# Nanobody changes against a Klebsiella pneumoniae glycosyltransferase

Target, beta-1,6-N-acetylglucosaminyltransferase from Klebsiella pneumoniae (possibly a single domain): MKKIFCITCHKISNALSITVEYLSSFSENTILIHVDKKSKIEGFYNLLHFNKDNVVFIPDRIDVTWGTYSQIQASLNLFNKALEYDFDYLFYCQEMISHAYQMNKLMCN

Starting nanobody, numbered sequentially rather than by an antibody scheme: QVQLVESGGALVQPGGSLRLSCAASGFTLYDYELRWYRQAPGKEREWVAGMLPGDDFTSYEDSVKGRFTISRDDARNTVYLQMNSLKPEDTAVYYCNVPGLGNYWGQGTQVTVSS

Predicted starting complex, target first:
Amino acid sequence: MKKIFCITCHKISNALSITVEYLSSFSENTILIHVDKKSKIEGFYNLLHFNKDNVVFIPDRIDVTWGTYSQIQASLNLFNKALEYDFDYLFYCQEMISHAYQMNKLMCN
Amino acid sequence: QVQLVESGGALVQPGGSLRLSCAASGFTLYDYELRWYRQAPGKEREWVAGMLPGDDFTSYEDSVKGRFTISRDDARNTVYLQMNSLKPEDTAVYYCNVPGLGNYWGQGTQVTVSS
């Protein structure tokens, strides 16, 4: 089953790194990453494992402001990029913070 | 039809230099991330260099930093890998890759560094 995981992020975190490493270990998965335009892409590029050809940074980066159309635009840019690939399922993943322990967690639908 | 065609692979002596080319057709290179990979016999394919679109940010695998340079010529729709101070461990088939557009690869070009 070919799966696409669309991820939005604005900072490097353990949750991001662990999730990308895990999902990219399956060769049928494609991981598309939108890094907020406010963030420096260099750290993300150097951190995430590029020996895997299935991790792709999308070029159309949006300066995301929570509660505005920019959140939707970032998602639409990811979904439009996904159309370049053959896939059976598409998942959208967002970072969440746990209230109890201030833990960051990616939630995928 | 999207195509990537590598060329320029050769036999060179240690310490030598070589420039690989990857000619693209069917799309404009400027808009896409560009990568070089290499694969030595009996080893897994490994990432060598990458170039993001737009700001021309480049990044390199640690063992080639300072010796290899990725670049592009938009007028010729071609990406290059300039390889200097070549070592025997650089011997491999080199592939250019566009991970966008559904993940396209060239056929590879052989680089051999030997006395």

All structures and binding outcomes here are computational predictions, not measurements.

## Y32K

With Y32K in CDR1, predicted binding is greatly reduced from that of the starting design, the first reference. The binder's Y32 only grazes target K81 and E84, yet with lysine the model cannot place the nanobody with confidence. Such light contact does not explain the loss, so the ring may matter more for supporting the binder's own loops.

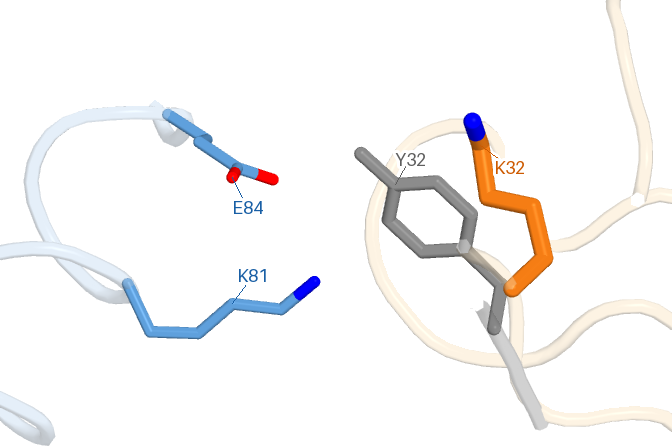
Y32K beside target K81 and E84, with the old side chain in gray, the new one in orange and target residues in blue. Only one of the repeated predictions is pictured each time, with dashes for its possible hydrogen bonds; the text goes by what most predictions agree on, which may be fewer bonds.

## G50F

G50F, in CDR2, sharply reduces predicted binding. The binder's glycine just brushes Y45 on a target helix, and the phenylalanine design has no reliable bound structure. Binder E33, W47, L52, F57 and S59 already crowd around that tyrosine, so there is probably no room for another ring.

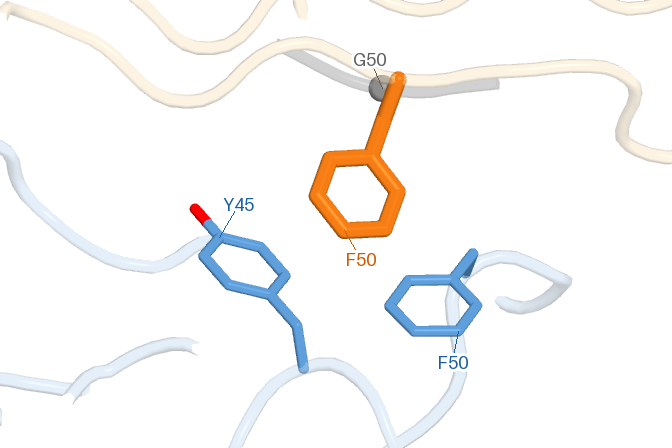
Position 50 of the binder in G50F, shown with target Y45 and F50.

## Y32S

Predicted binding is again greatly reduced when CDR1 carries Y32S. Tyrosine's faint contact with target K81 and E84 gives way to an uncertain complex. Since a small neutral residue fares as badly as a long charged one, the likely common cause is removal of the aromatic ring.

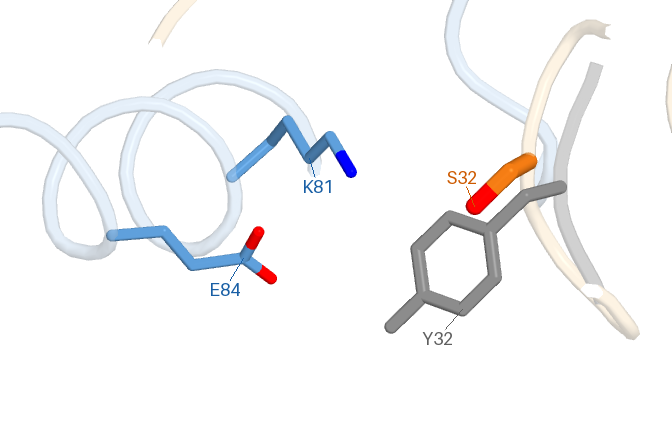
Y32S with target K81 and E84.

## L101H

The CDR3 change L101H reduces predicted binding. In the reference, the backbone of binder L101 hydrogen-bonds to target E84, whereas histidine only skims E84 and Y85. Binder G100 gains a backbone hydrogen bond to Y85, apparently without making up the difference. A side chain can affect a backbone bond, perhaps by altering how its loop sits.

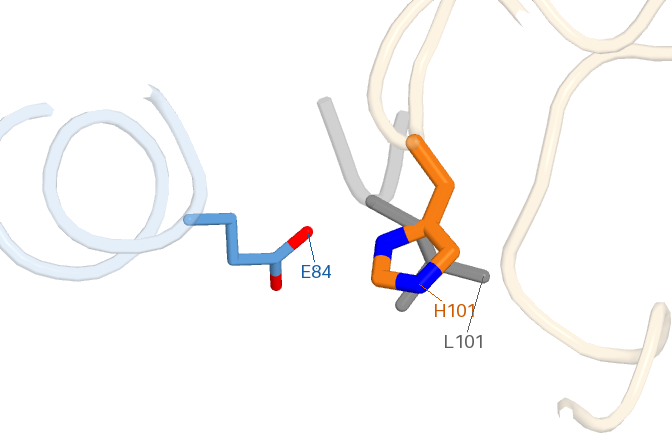
L101H next to target E84.

## P53L

P53L leaves predicted binding essentially unchanged. The CDR2 proline rests against target P59, while leucine finds no lasting contact. Elsewhere, binder D55 gains a salt bridge to target R61, binder F57 packs against target I41, and binder G100 forms a hydrogen bond with target D53, backbone to backbone.

In exchange, the backbone bonds from binder P99 and L101 to target Y85 and E84 disappear. Gains and losses seem to cancel, and the starting design remains the reference.

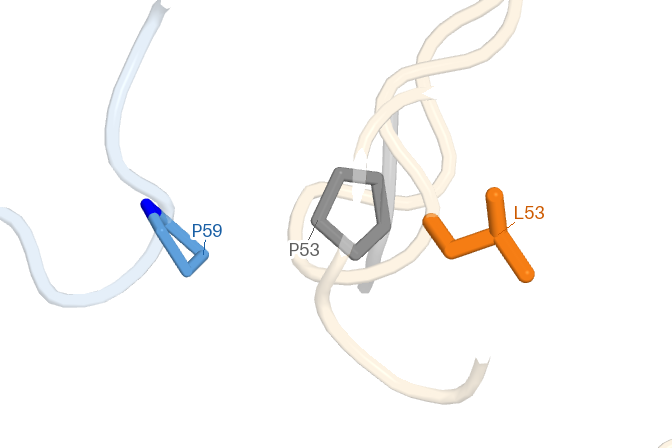
P53L alongside target P59.

## D31Y

Introducing D31Y into CDR1 reduces predicted binding. Aspartate and tyrosine alike sit at the fringe of the interface, scarcely reaching target P59. The larger side chain gains no useful packing, and the contacts do not reveal why it does worse.

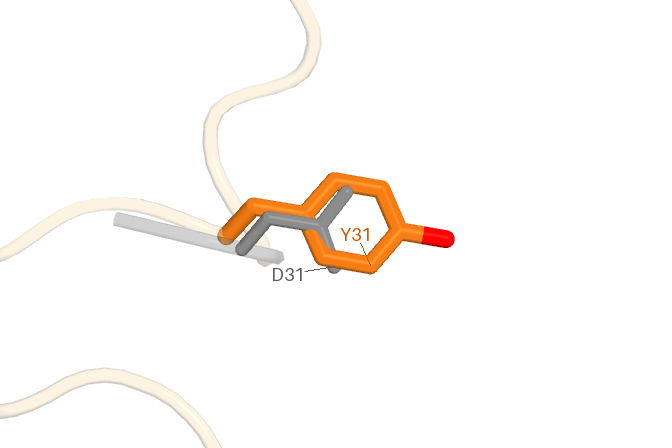
D31Y, with no target residue close enough to be drawn.

## L34F

L34F improves predicted binding, and this design becomes the reference. Neither side chain at this CDR1 position makes a persistent contact with the target, so the contacts offer no explanation. This position usually points into a nanobody's core, where phenylalanine may fill space better and steady the neighbouring E33 and R35, which do touch the target.

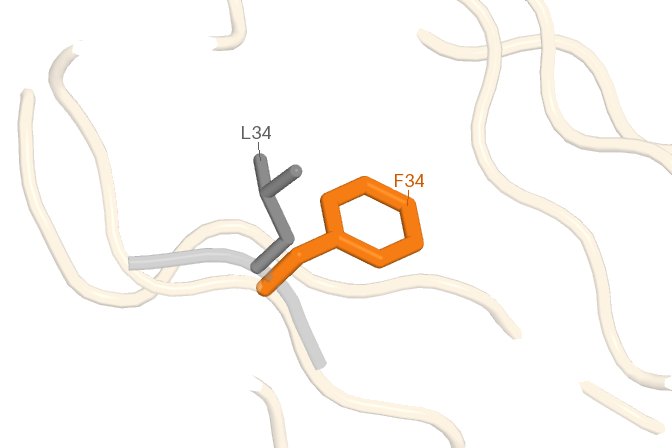
L34F, with no target residue near enough to appear.

## R35V

On the L34F reference, R35V greatly reduces predicted binding. The CDR1 arginine lies against target F50 and hydrogen-bonds to the backbone of V55, in a target strand. With valine, no dependable binding arrangement emerges. Valine is short and its side chain cannot donate a hydrogen bond, so it presumably leaves this part of the interface unanchored.

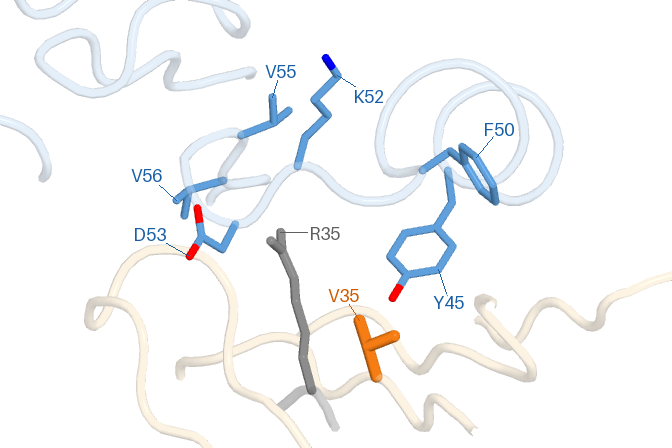
R35V with target Y45, F50, K52, D53, V55 and V56.

## G54R

Predicted binding is improved by G54R in CDR2. Glycine has no stable contact here, but arginine packs against target P59 and forms a salt bridge with D60. The chemistry suits this target loop, offering a hydrocarbon stem to the proline and a positive tip to the aspartate. L34F+G54R is now the reference.

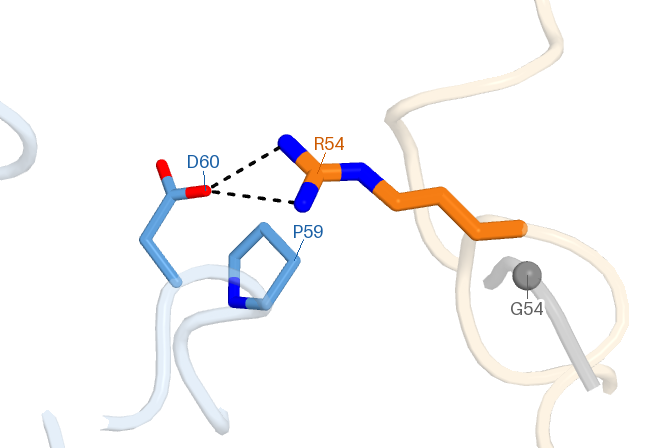
G54R beside target P59 and D60.

## P99A

P99A, in CDR3, leaves predicted binding greatly reduced. Alanine still packs against target V56, as proline does, but the backbone hydrogen bond to target Y85 is gone. So are the bonds from binder L101 to target E84 and from binder N103 to target D53. Losses spread along the loop suggest that proline's rigid ring holds CDR3 in shape.

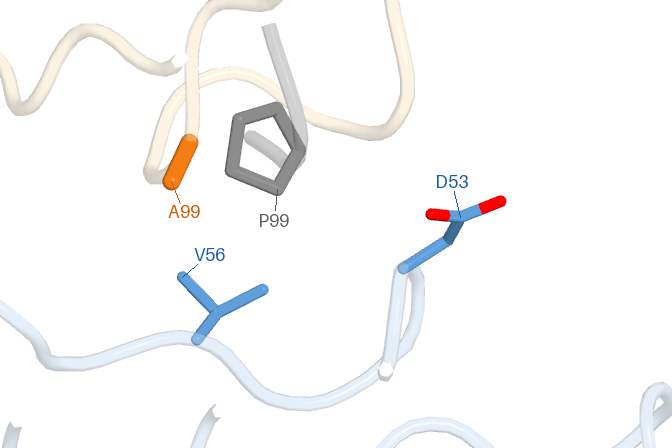
P99A with target D53 and V56.

## N97K

With N97K at the base of CDR3, predicted binding is reduced. Asparagine hardly reaches target D53, whereas lysine packs against it and forms a salt bridge. Binder G100 also gains a hydrogen bond to D53 through the two backbones.

However, binder P99, L101 and N103 lose their hydrogen bonds to target Y85, E84 and D53, respectively. The new charge pair appears to cost more, by rearranging the loop, than it contributes.

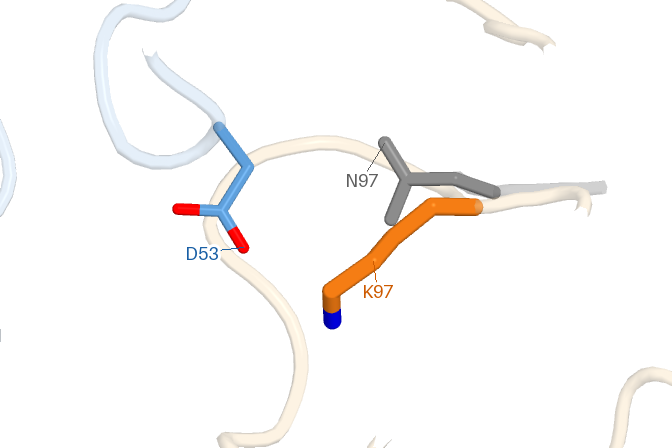
N97K next to target D53.

## R35Y

R35Y reduces predicted binding by a wide margin. In the current reference, binder R35 hydrogen-bonds to the backbone of target K52 and V55, while the tyrosine design cannot be positioned reliably. Taken with R35V, this suggests that bulk alone is insufficient and that the site favors arginine's flexible reach and hydrogen-bond donors.

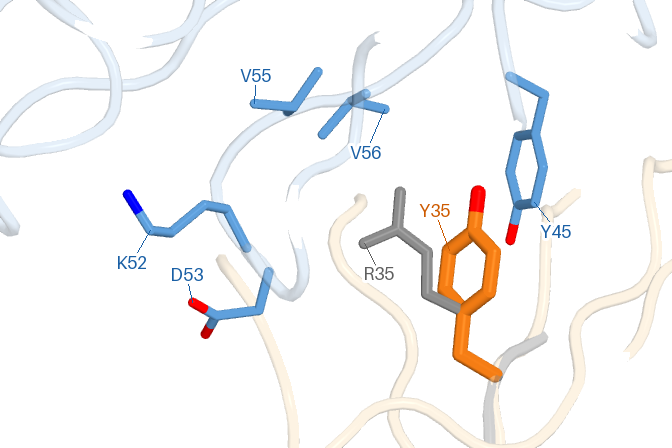
R35Y laid onto the reference's pose, with target Y45, K52, D53, V55 and V56.

## L52I

The CDR2 change L52I improves predicted binding, making L34F+G54R+L52I the reference. Leucine packs against target I41 and Y45, while isoleucine keeps only Y45, and binder P53 also loses its packing on target P59.

The gains lie further along the loop. Binder R54 now packs against target D60, and binder D55 packs against target I41 and forms a salt bridge with R61. Isoleucine branches closer to the backbone, which may settle CDR2 where its charged residues meet their partners better.

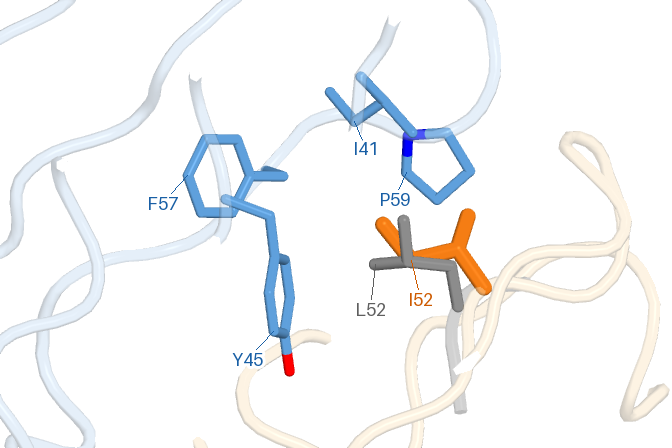
L52I among target I41, Y45, F57 and P59.

## D31Y

Applied to the L34F+G54R+L52I reference, D31Y once more reduces predicted binding. Both residues make only glancing contact with target P59. Binder Y37, in the framework, gains packing against target D53, but the design still falls behind. The same result in two backgrounds supports preferring aspartate to tyrosine, although the cause remains unclear.

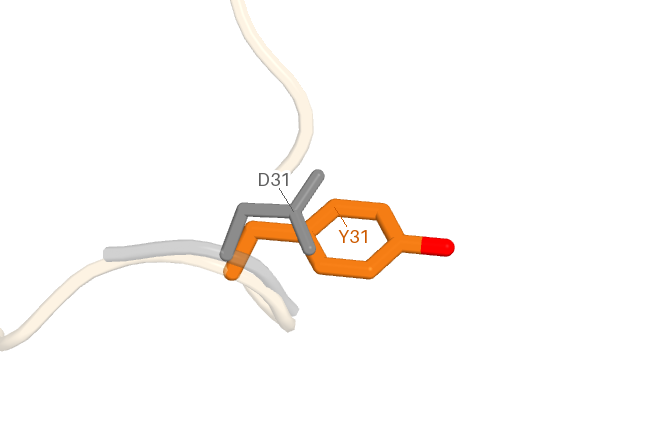
D31Y, with no target residue close enough to show.

## R54Y

Predicted binding is reduced by R54Y. Tyrosine preserves the CDR2 packing against target P59 but gives up both the packing and the salt bridge that arginine makes with D60. Together with G54R, this points to the pairing with D60 as an important part of arginine's contribution.

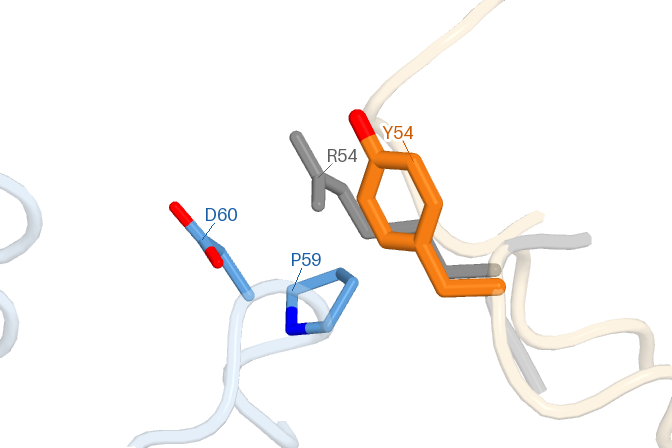
R54Y with target P59 and D60.

## D55V

D55V brings a large reduction in predicted binding. The CDR2 aspartate packs against target I41 and forms a salt bridge with R61, whereas valine only brushes target P59 and R61. Over in CDR3, binder L101 also loses its backbone hydrogen bond to target E84. Valine cannot balance the arginine's charge, and its branched shape may also fit this turn poorly.

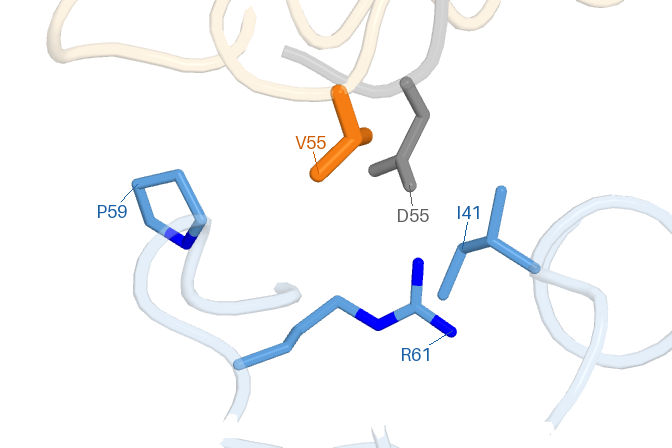
D55V beside target I41, P59 and R61.

## L34F+G54R+L52I

The best design carries L34F+G54R+L52I. Its predicted binding is greatly improved over the start, and its interface is modelled with confidence.

Final sequence: QVQLVESGGALVQPGGSLRLSCAASGFTLYDYEFRWYRQAPGKEREWVAGMIPRDDFTSYEDSVKGRFTISRDDARNTVYLQMNSLKPEDTAVYYCNVPGLGNYWGQGTQVTVSS

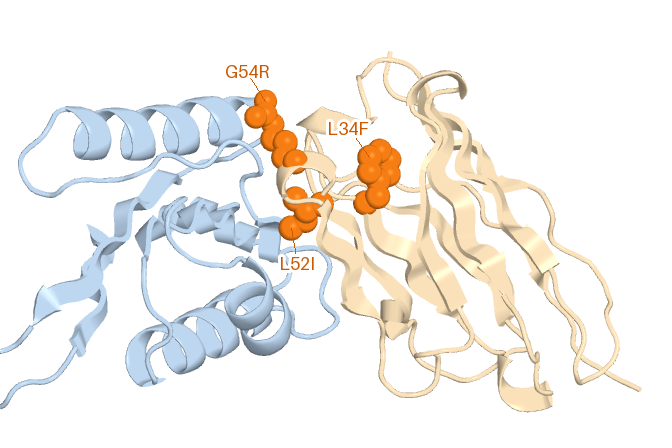
The whole final complex, with the target in pale blue, the binder in pale orange and side chains that differ from the start as orange spheres.

## What the predictions favor against this target

Target Y45 is the main packing site, surrounded by binder E33, W47, I52, F57 and S59. E33 also hydrogen-bonds to it, and S59 to target N46. Of these binder positions only 52 is varied, so the others are supported by their modelled contacts alone. The predictions favor isoleucine over leucine at 52 and glycine over phenylalanine at nearby 50.

The target loop from P59 to R61 favors complementary charges in CDR2, with binder R54 facing D60 and binder D55 facing R61. In CDR1, binder R35 supplies long-reaching hydrogen-bond donors to target H49 and the backbone of K52 and V55. Neither valine nor tyrosine substitutes for it.

CDR3 seems to depend on its shape. The predictions favor binder P99 against target V56 and Y85, L101 with its backbone bond to E84, and N97 over a lysine whose salt bridge comes at the expense of other loop contacts.

Residues that scarcely meet the target matter too, and binder D31, Y32 and F34 are each preferred to the alternatives tried. The predictions argue against removing the ring at 32, adding bulk at 50, neutralizing 54 or 55, loosening CDR3, or judging a new contact without checking what is lost around it.